The binder covers a surface of helices, loops and a short stretch of strand on a histidine phosphatase family protein from Sphingobacteriaceae.

Target sequence: MKKIILIRHGEAEQQTEIIKDFDRDLTNAGKQNAAKSAAMLLNTIAAPDIIITSPAVRALNTAQIFAATFGFDRVQTNPEIYEAKAETLLKMVNKLNHEHEIVCLVGHNPGVSNLLYYLTGEVTTMPTSAWVEIELDTESWAEASIKTGNLLQYQYSQFLG

The starting design is a 63-residue minibinder: RRRRRFTAAEVRAELAAAKRKRRALIRETGDEDGMLVNALKSFEEMAESYLEKYPADDADDEN

Backbone model:
């Protein structure tokens, strides 16, 4: 029973001539909303075996907020996630460690939203800080493919200010 | 809840349905870059890649 949690990074500051896209950090609202989303995920699943993230500052810091909420430090970066297409993300999912049952993947749109659609057939946007819980019909990560996932839960940072 | 993997024929049907939906959305909205249009384009690309790798059902494929 494999579960992939797809997480879109929190709200990030705007790119400037000085701040490059890779280095855009979370806004204060982005940090707060990521923490709220992580708290909701904590109430939904058992602790994940690992959090894998884009190394872009906004994604890594989102992953660190989720890790802190679960009380662990198993955060791994993978540079291929940065602005990855859904097909690249799927190949990564297909190569996940078979001993891991619950994996969080922190990435970027449109790749994470398109992967959600590919795995589940659900037409849903993923705003910043959103996460989706997908349970695979397959016994292995390698078998994750077209519509082999069931969307169990969808949460996003629509919190009253 | 658990179901078997789609056959190549089922993937071809899903690909055709996605193309029809995408084309209809573009006609109705005039927007070739809408979020759903782009999700369907991504789905089509990935389904095509699946069929390149698995063009026939498992009984006739490589090891």
């Amino acid at each position: 029973m494999k579960k992939i949690i797809l997480i879109r990074h929190g709200e990030a500051e705007q790119q400037t001539e000085i701040i490059k896209d890779f280095d855009r950090d979370l806004t204060n609202a982005g940090k707060q909303n990521a923490a709220k989303s992580a708290a909701m995920l904590l109430n939904t699943i058992a602790a994940p075996d690992i959090i894998i993230t884009s190394p872009a500052v906004r994604a890594l810091n989102t992953a660190q907020i989720f890790a802190a909420t679960f009380g662990f430090d198993r955060v791994q970066t993978n540079p291929e996630i940065y602005e990855a297409k859904a097909e690249t993300l799927l190949k990564m999912v297909n190569k996940l460690n078979h001993e891991h049952e619950i994996v969080c993947l922190v990435g970027h749109n449109p790749g994470v939203s398109n992967l959600l659609y590919y795995l589940t057939g659900e037409v849903t946007t993923m705003p910043t800080s959103a996460w989706v819980e997908i349970e695979l019909d397959t016994e292995s990560w390698a078998e994750a493919s077209i519509k082999t996932g069931n969307l169990l839960q969808y949460q996003y940072s629509q919190f009253l200010g | 809840r658990r179901r078997r993997r789609f056959t190549a024929a089922e993937v071809r049907a899903e690909l055709a349905a996605a193309k029809r939906k995408r084309r209809a959305l573009i006609r109705e909205t005039g927007d070739e870059d809408g979020m759903l249009v782009n999700a369907l384009k991504s789905f089509e690309e990935m389904a095509e890649s699946y069929l390149e790798k698995y063009p026939a059902d498992d009984a006739d494929d490589e090891n």

Its N-terminal loop and first helix lie near target I146 and K147, while its second helix crosses N114, Y117 and Y118. Every swap is in the binder, and every residue numbered above 63 belongs to the target. Each round is compared with the parent sequence, the best design so far. All structures and binding changes are computed, not measured.

## Round 1

Problem: Is the R3S+A39L+Y50E variant predicted to be a stronger binder?

Solution: Yes, stronger. In the loop, R3 only grazes target D137, whereas S3 hydrogen-bonds to its backbone. On helix 2, the larger L39 packs against Y117, and E50 replaces packing on S145 with a hydrogen bond. Binder S42 also gains a hydrogen bond to N114. No swap can take sole credit, and all three enter the parent sequence.

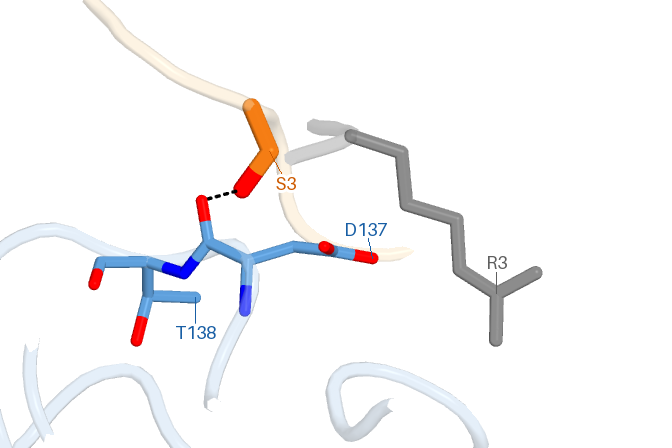
R3S near D137 and T138, with the old side chain gray, the new one orange and target residues blue. The close-ups each come from a single predicted structure, whose polar contacts are dashed; the discussion ignores those that don't recur across predictions.

## Round 2

Problem: Is E14V bad news for predicted binding?

Solution: Yes, binding suffers badly. E14, on helix 1, packs against target I146 and K147 and forms a salt bridge with that lysine. Valine is shorter and uncharged, and the variant has no reliable pose, suggesting that the charge pair anchors this helix.

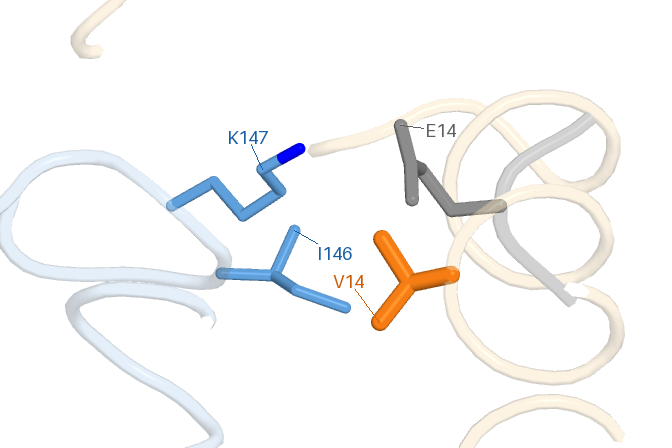
E14V beside target I146 and K147.

## Round 3

Problem: Is predicted binding gained or reduced with L36K?

Solution: Gained. Leucine and lysine alike only brush target V123 from helix 2, so the contacts do not explain the improvement. K36 is carried forward.

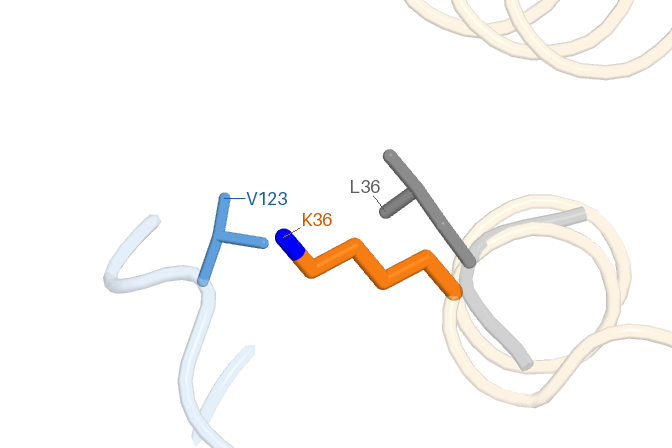
L36K beside target V123.

## Round 4

Problem: If we introduce F6L+E14D+L39V, should we expect the binder to improve?

Solution: No, expect no meaningful change. L6 keeps the packing on target I146 but loses K147. D14 loses I146 yet preserves the K147 salt bridge, consistent with charge mattering more than length here. V39 still meets Y117 and adds T124, while binder S49 loses its hydrogen bond to E87. The parent sequence stays.

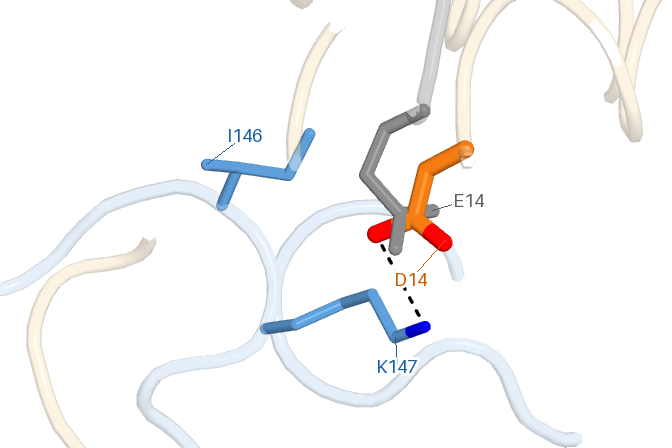
E14D beside target I146 and K147.

## Round 5

Problem: Is E14Q+F43E+E50H predicted to be deleterious to binding?

Solution: Yes, severely, and no trustworthy pose emerges. Q14 lacks the charge that pairs with target K147. E43 puts an acid where helix 2's phenylalanine packs on Y117, Y118 and I146, and H50 replaces the hydrogen-bond partner of S145. Any of these could be responsible.

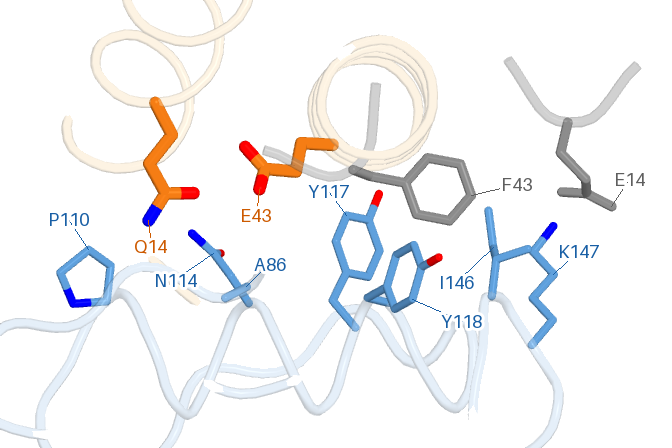
F43E and E14Q with target Y117, Y118, I146 and K147.

## Round 6

Problem: Does the model make R1K+R2Y+F6P a stronger binder?

Solution: Yes, stronger. R2 hardly reaches target D137, but Y2 packs on K147 and forms a backbone-to-backbone hydrogen bond with it. Position 1 remains peripheral, and P6 keeps I146 while giving up K147. Elsewhere, L39 reaches N114, F43 reaches K147, and E50 hydrogen-bonds to Y118. A better-seated loop may explain the gain, and the three swaps are kept together.

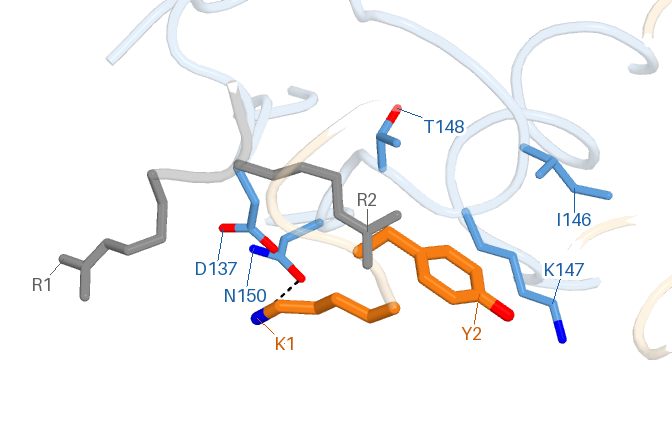
R1K and R2Y near target D137, K147 and N150.

## Round 7

Problem: Does the prediction for L40K bring bad news?

Solution: Yes, binding suffers. L40, on helix 2, packs against target Y117. Lysine keeps that contact and adds a hydrogen bond, and binder R5 gains packing on E143, so the contacts alone do not explain the decline. Partly burying a charge beside the ring may cost more than the bond repays.

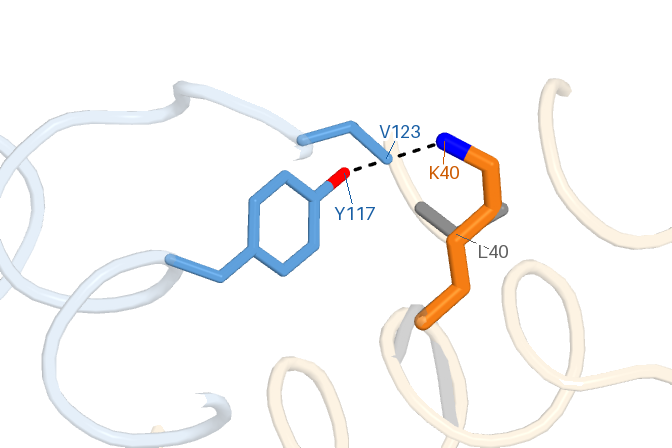
L40K near target Y117 and V123.

## Round 8

Problem: With R4A+S42F+F43I, is computed binding gained or reduced?

Solution: Greatly reduced, with the binder's placement left uncertain. R4 makes only glancing contacts. Phenylalanine at 42 adds bulk and cannot supply serine's hydrogen bond to target N114, while I43 reshapes the packing on Y117 and Y118. Their effects cannot be separated.

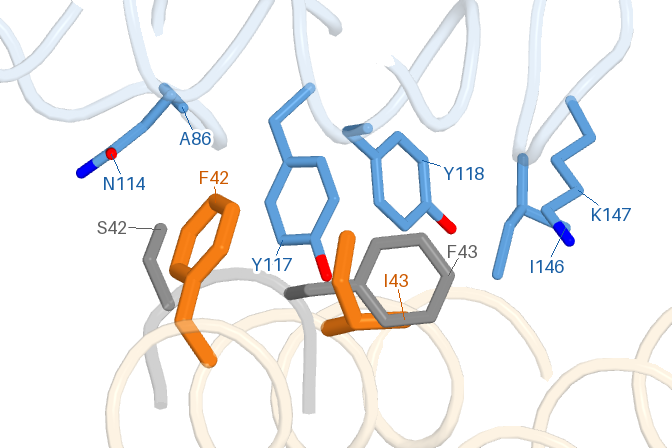
F43I and S42F near target N114, Y117 and Y118.

## Round 9

Problem: Should we expect improvement from R4L+L40R+F43L?

Solution: No, expect a steep decline. The model cannot settle on a pose. R40 brings positive charge to target Y117, as lysine did in round 7, but the smaller L43 or the newly hydrophobic loop position 4 could also contribute.

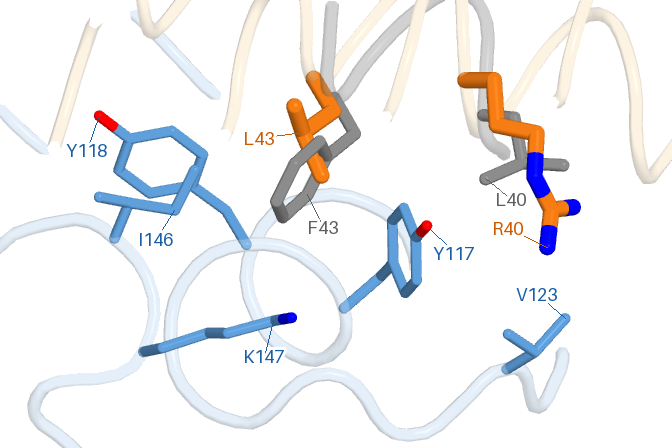
F43L and L40R near target Y117, Y118 and V123.

## Round 10

Problem: Is R4N+E14K+E50L deleterious in the model?

Solution: Yes, highly deleterious, leaving no dependable pose. K14 would face target K147 with a like charge, and L50 cannot make glutamate's hydrogen bonds to Y118 and S145. Both are likelier causes than the peripheral N4, though none is isolated here.

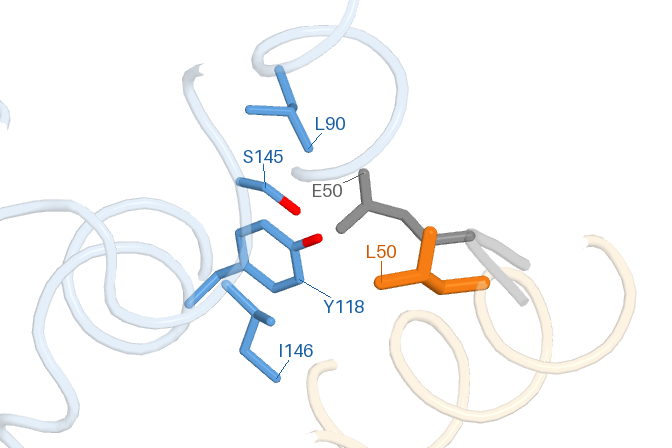
E50L near target L90, Y118 and S145.

## Round 11

Problem: Is K1Y+R5K+S49A expected to bind more strongly?

Solution: No, more weakly. Y1 gains packing on target N150, but K5 loses arginine's hydrogen bond to the A142 backbone, and A49 lacks the hydroxyl that bonded to E87. The lost polar contacts may outweigh the new packing.

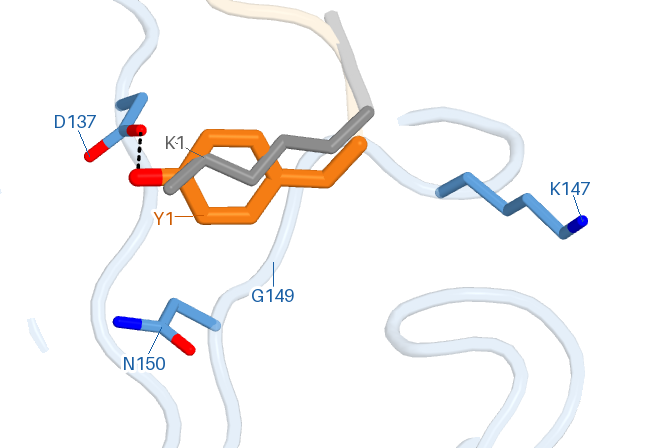
K1Y near target K147, G149 and N150.

## Round 12

Problem: Is K1Y+Y2F+M46Q bad news for modelled binding?

Solution: Yes, very bad, and the pose becomes unreliable. Alongside the recurring Y1, F2 removes a hydroxyl from the ring that lies on target K147. Q46 puts a polar amide where helix 2's methionine nestles among A86, L90 and Y118. That mismatch is a plausible cause, but it is not tested alone.

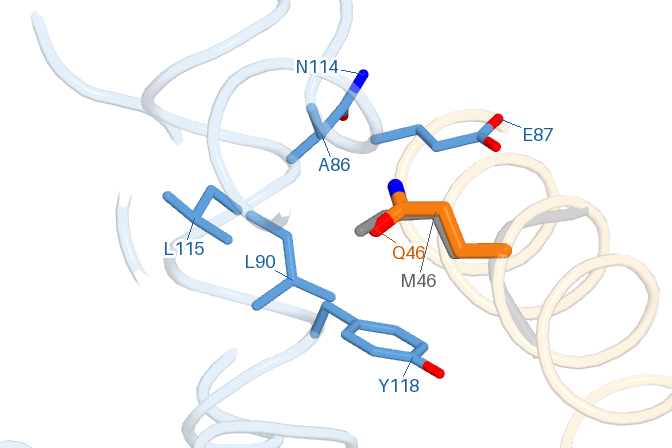
M46Q among target A86, E87, L90 and Y118.

## Round 13

Problem: Does A47R gain or reduce predicted binding?

Solution: It reduces it sharply. A47, on helix 2, lies just at the edge of contact with target Y118 and I146. With arginine, no convincing pose is found, probably because this mostly nonpolar gap cannot accommodate a long, charged side chain.

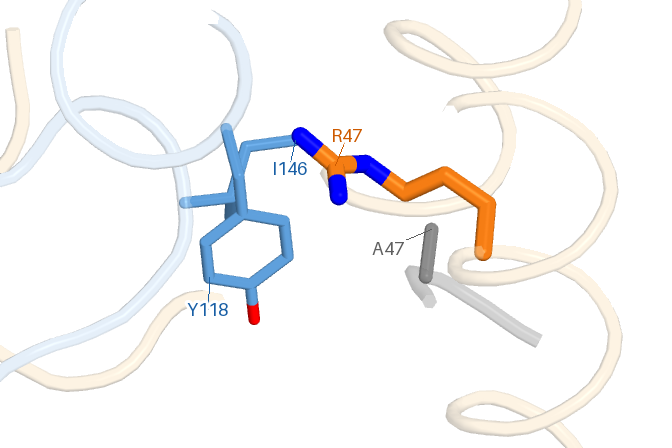
A47R beside target Y118 and I146.

## Round 14

Problem: If we introduce K1R+Y2A+F43W, should we expect a better binder?

Solution: No, expect a large decline, without a credible pose. R1 keeps its position's charge, but A2 removes the ring that packs on target K147, and W43 may crowd Y117, Y118 and I146. The blame cannot be assigned to one swap.

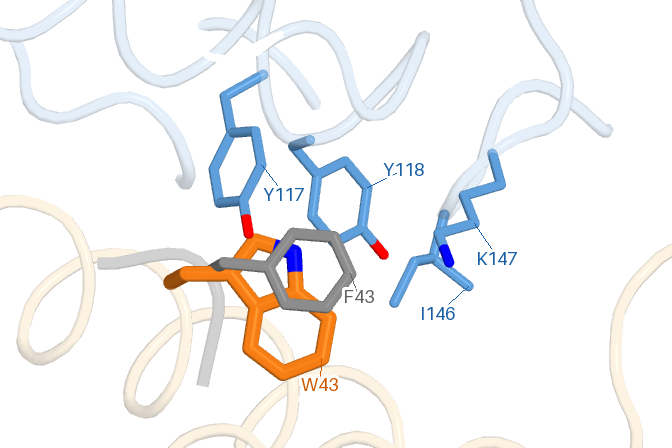
F43W among target Y117, Y118, I146 and K147.

## Round 15

Problem: Is F43A predicted to be deleterious?

Solution: No, it is advantageous. Phenylalanine packs on target Y117, Y118, I146 and K147, whereas alanine retains only Y117. Around it, binder R5 gains E143, P6 moves from I146 to S145, and L39 trades N114 for V123. Removing bulk may let the whole binder settle more comfortably. A43 joins the parent sequence.

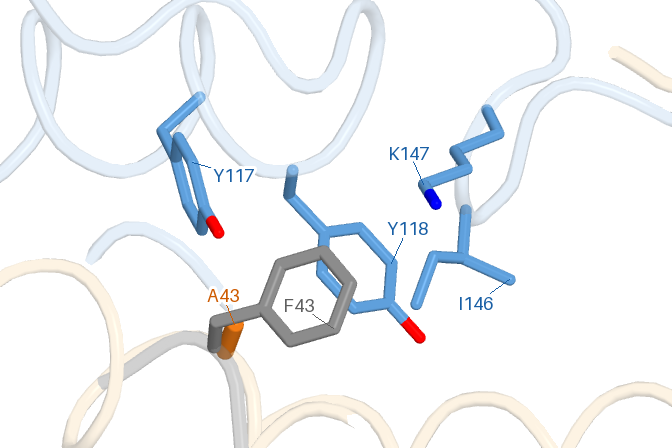
F43A among target Y117, Y118, I146 and K147.

## Round 16

Problem: Is the Y2K variant a stronger binder by prediction?

Solution: No, it is weaker. K2 packs on target D137, abandoning tyrosine's packing and backbone hydrogen bond with K147. Binder K1 also loses its hydrogen bonds to the T120 and G149 backbones, as does R5 to A142. The ring seems to help position the entire loop.

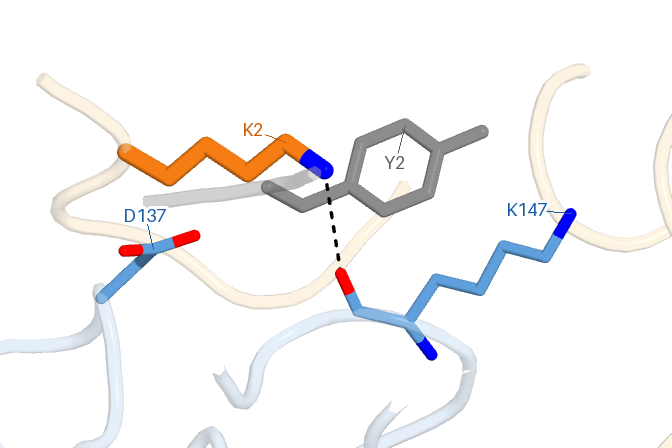
Y2K near target D137 and K147.

## Round 17

Problem: Is E50L, on its own, bad news for predicted binding?

Solution: Yes, binding suffers greatly. E50 packs on target L90 and Y118 and hydrogen-bonds to Y118 and S145. Leucine cannot bond to those hydroxyls and scarcely touches the surface. The loop also loses its contacts with G149, E143 and S145, suggesting that E50 steadies the wider interface.

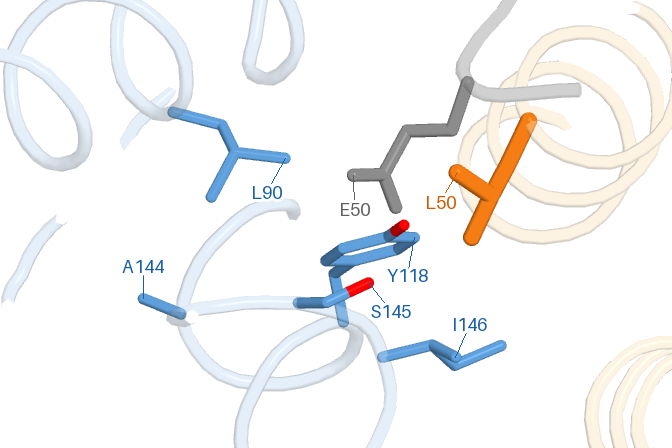
E50L near target L90, Y118, S145 and I146.

## Round 18

Problem: Is modelled binding gained or reduced with S42G+A43Y+A47M?

Solution: Reduced, by a wide margin. G42 loses the hydrogen bond to target N114. Y43 adds packing on Y118 and I146, and M47 and P6 also meet I146, but the loop loses its hold on T120, G149 and E143. The added bulk may displace the binder, although glycine could also weaken the helix.

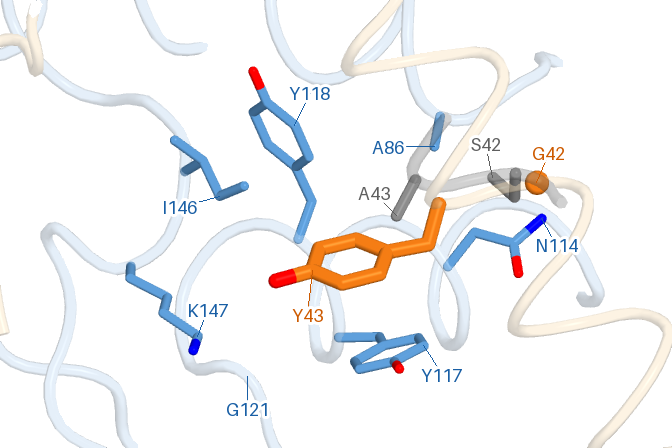
A43Y and S42G near target N114, Y117, Y118 and I146.

## What this target wants

The best design comes from round 15 and carries R1K+R2Y+R3S+F6P+L36K+A39L+F43A+Y50E. It is predicted to bind far better than the start, with a confidently modelled interface.

Final sequence: KYSRRPTAAEVRAELAAAKRKRRALIRETGDEDGMKVNLLKSAEEMAESELEKYPADDADDEN

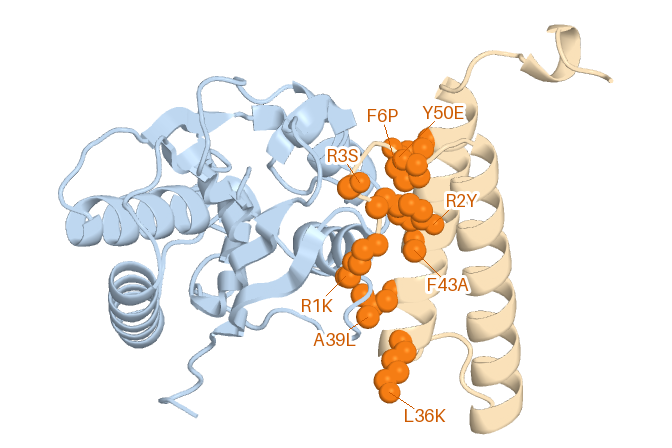
The final complex, with the target pale blue, the binder pale orange and side chains that differ from the start as orange spheres.

The predictions favor an acid at binder position 14 to pair with target K147, glutamate at 50 for the hydroxyls of Y118 and S145, and tyrosine at 2 to lie on K147 while the loop hydrogen-bonds to the target backbone. On helix 2, they favor leucine at 40 against Y117, alanine at both 43 and 47, and lysine over leucine at 36, the last for unclear reasons. Support for L39 on Y117, S42 bonding to N114, and M46 against A86, L90 and Y118 is less direct, since these positions change only alongside others.

The predictions argue against removing the acid at 14, placing leucine at 50 or positive charge at 2, 40 or 47, and filling the space at 43 and 47 merely to add contacts.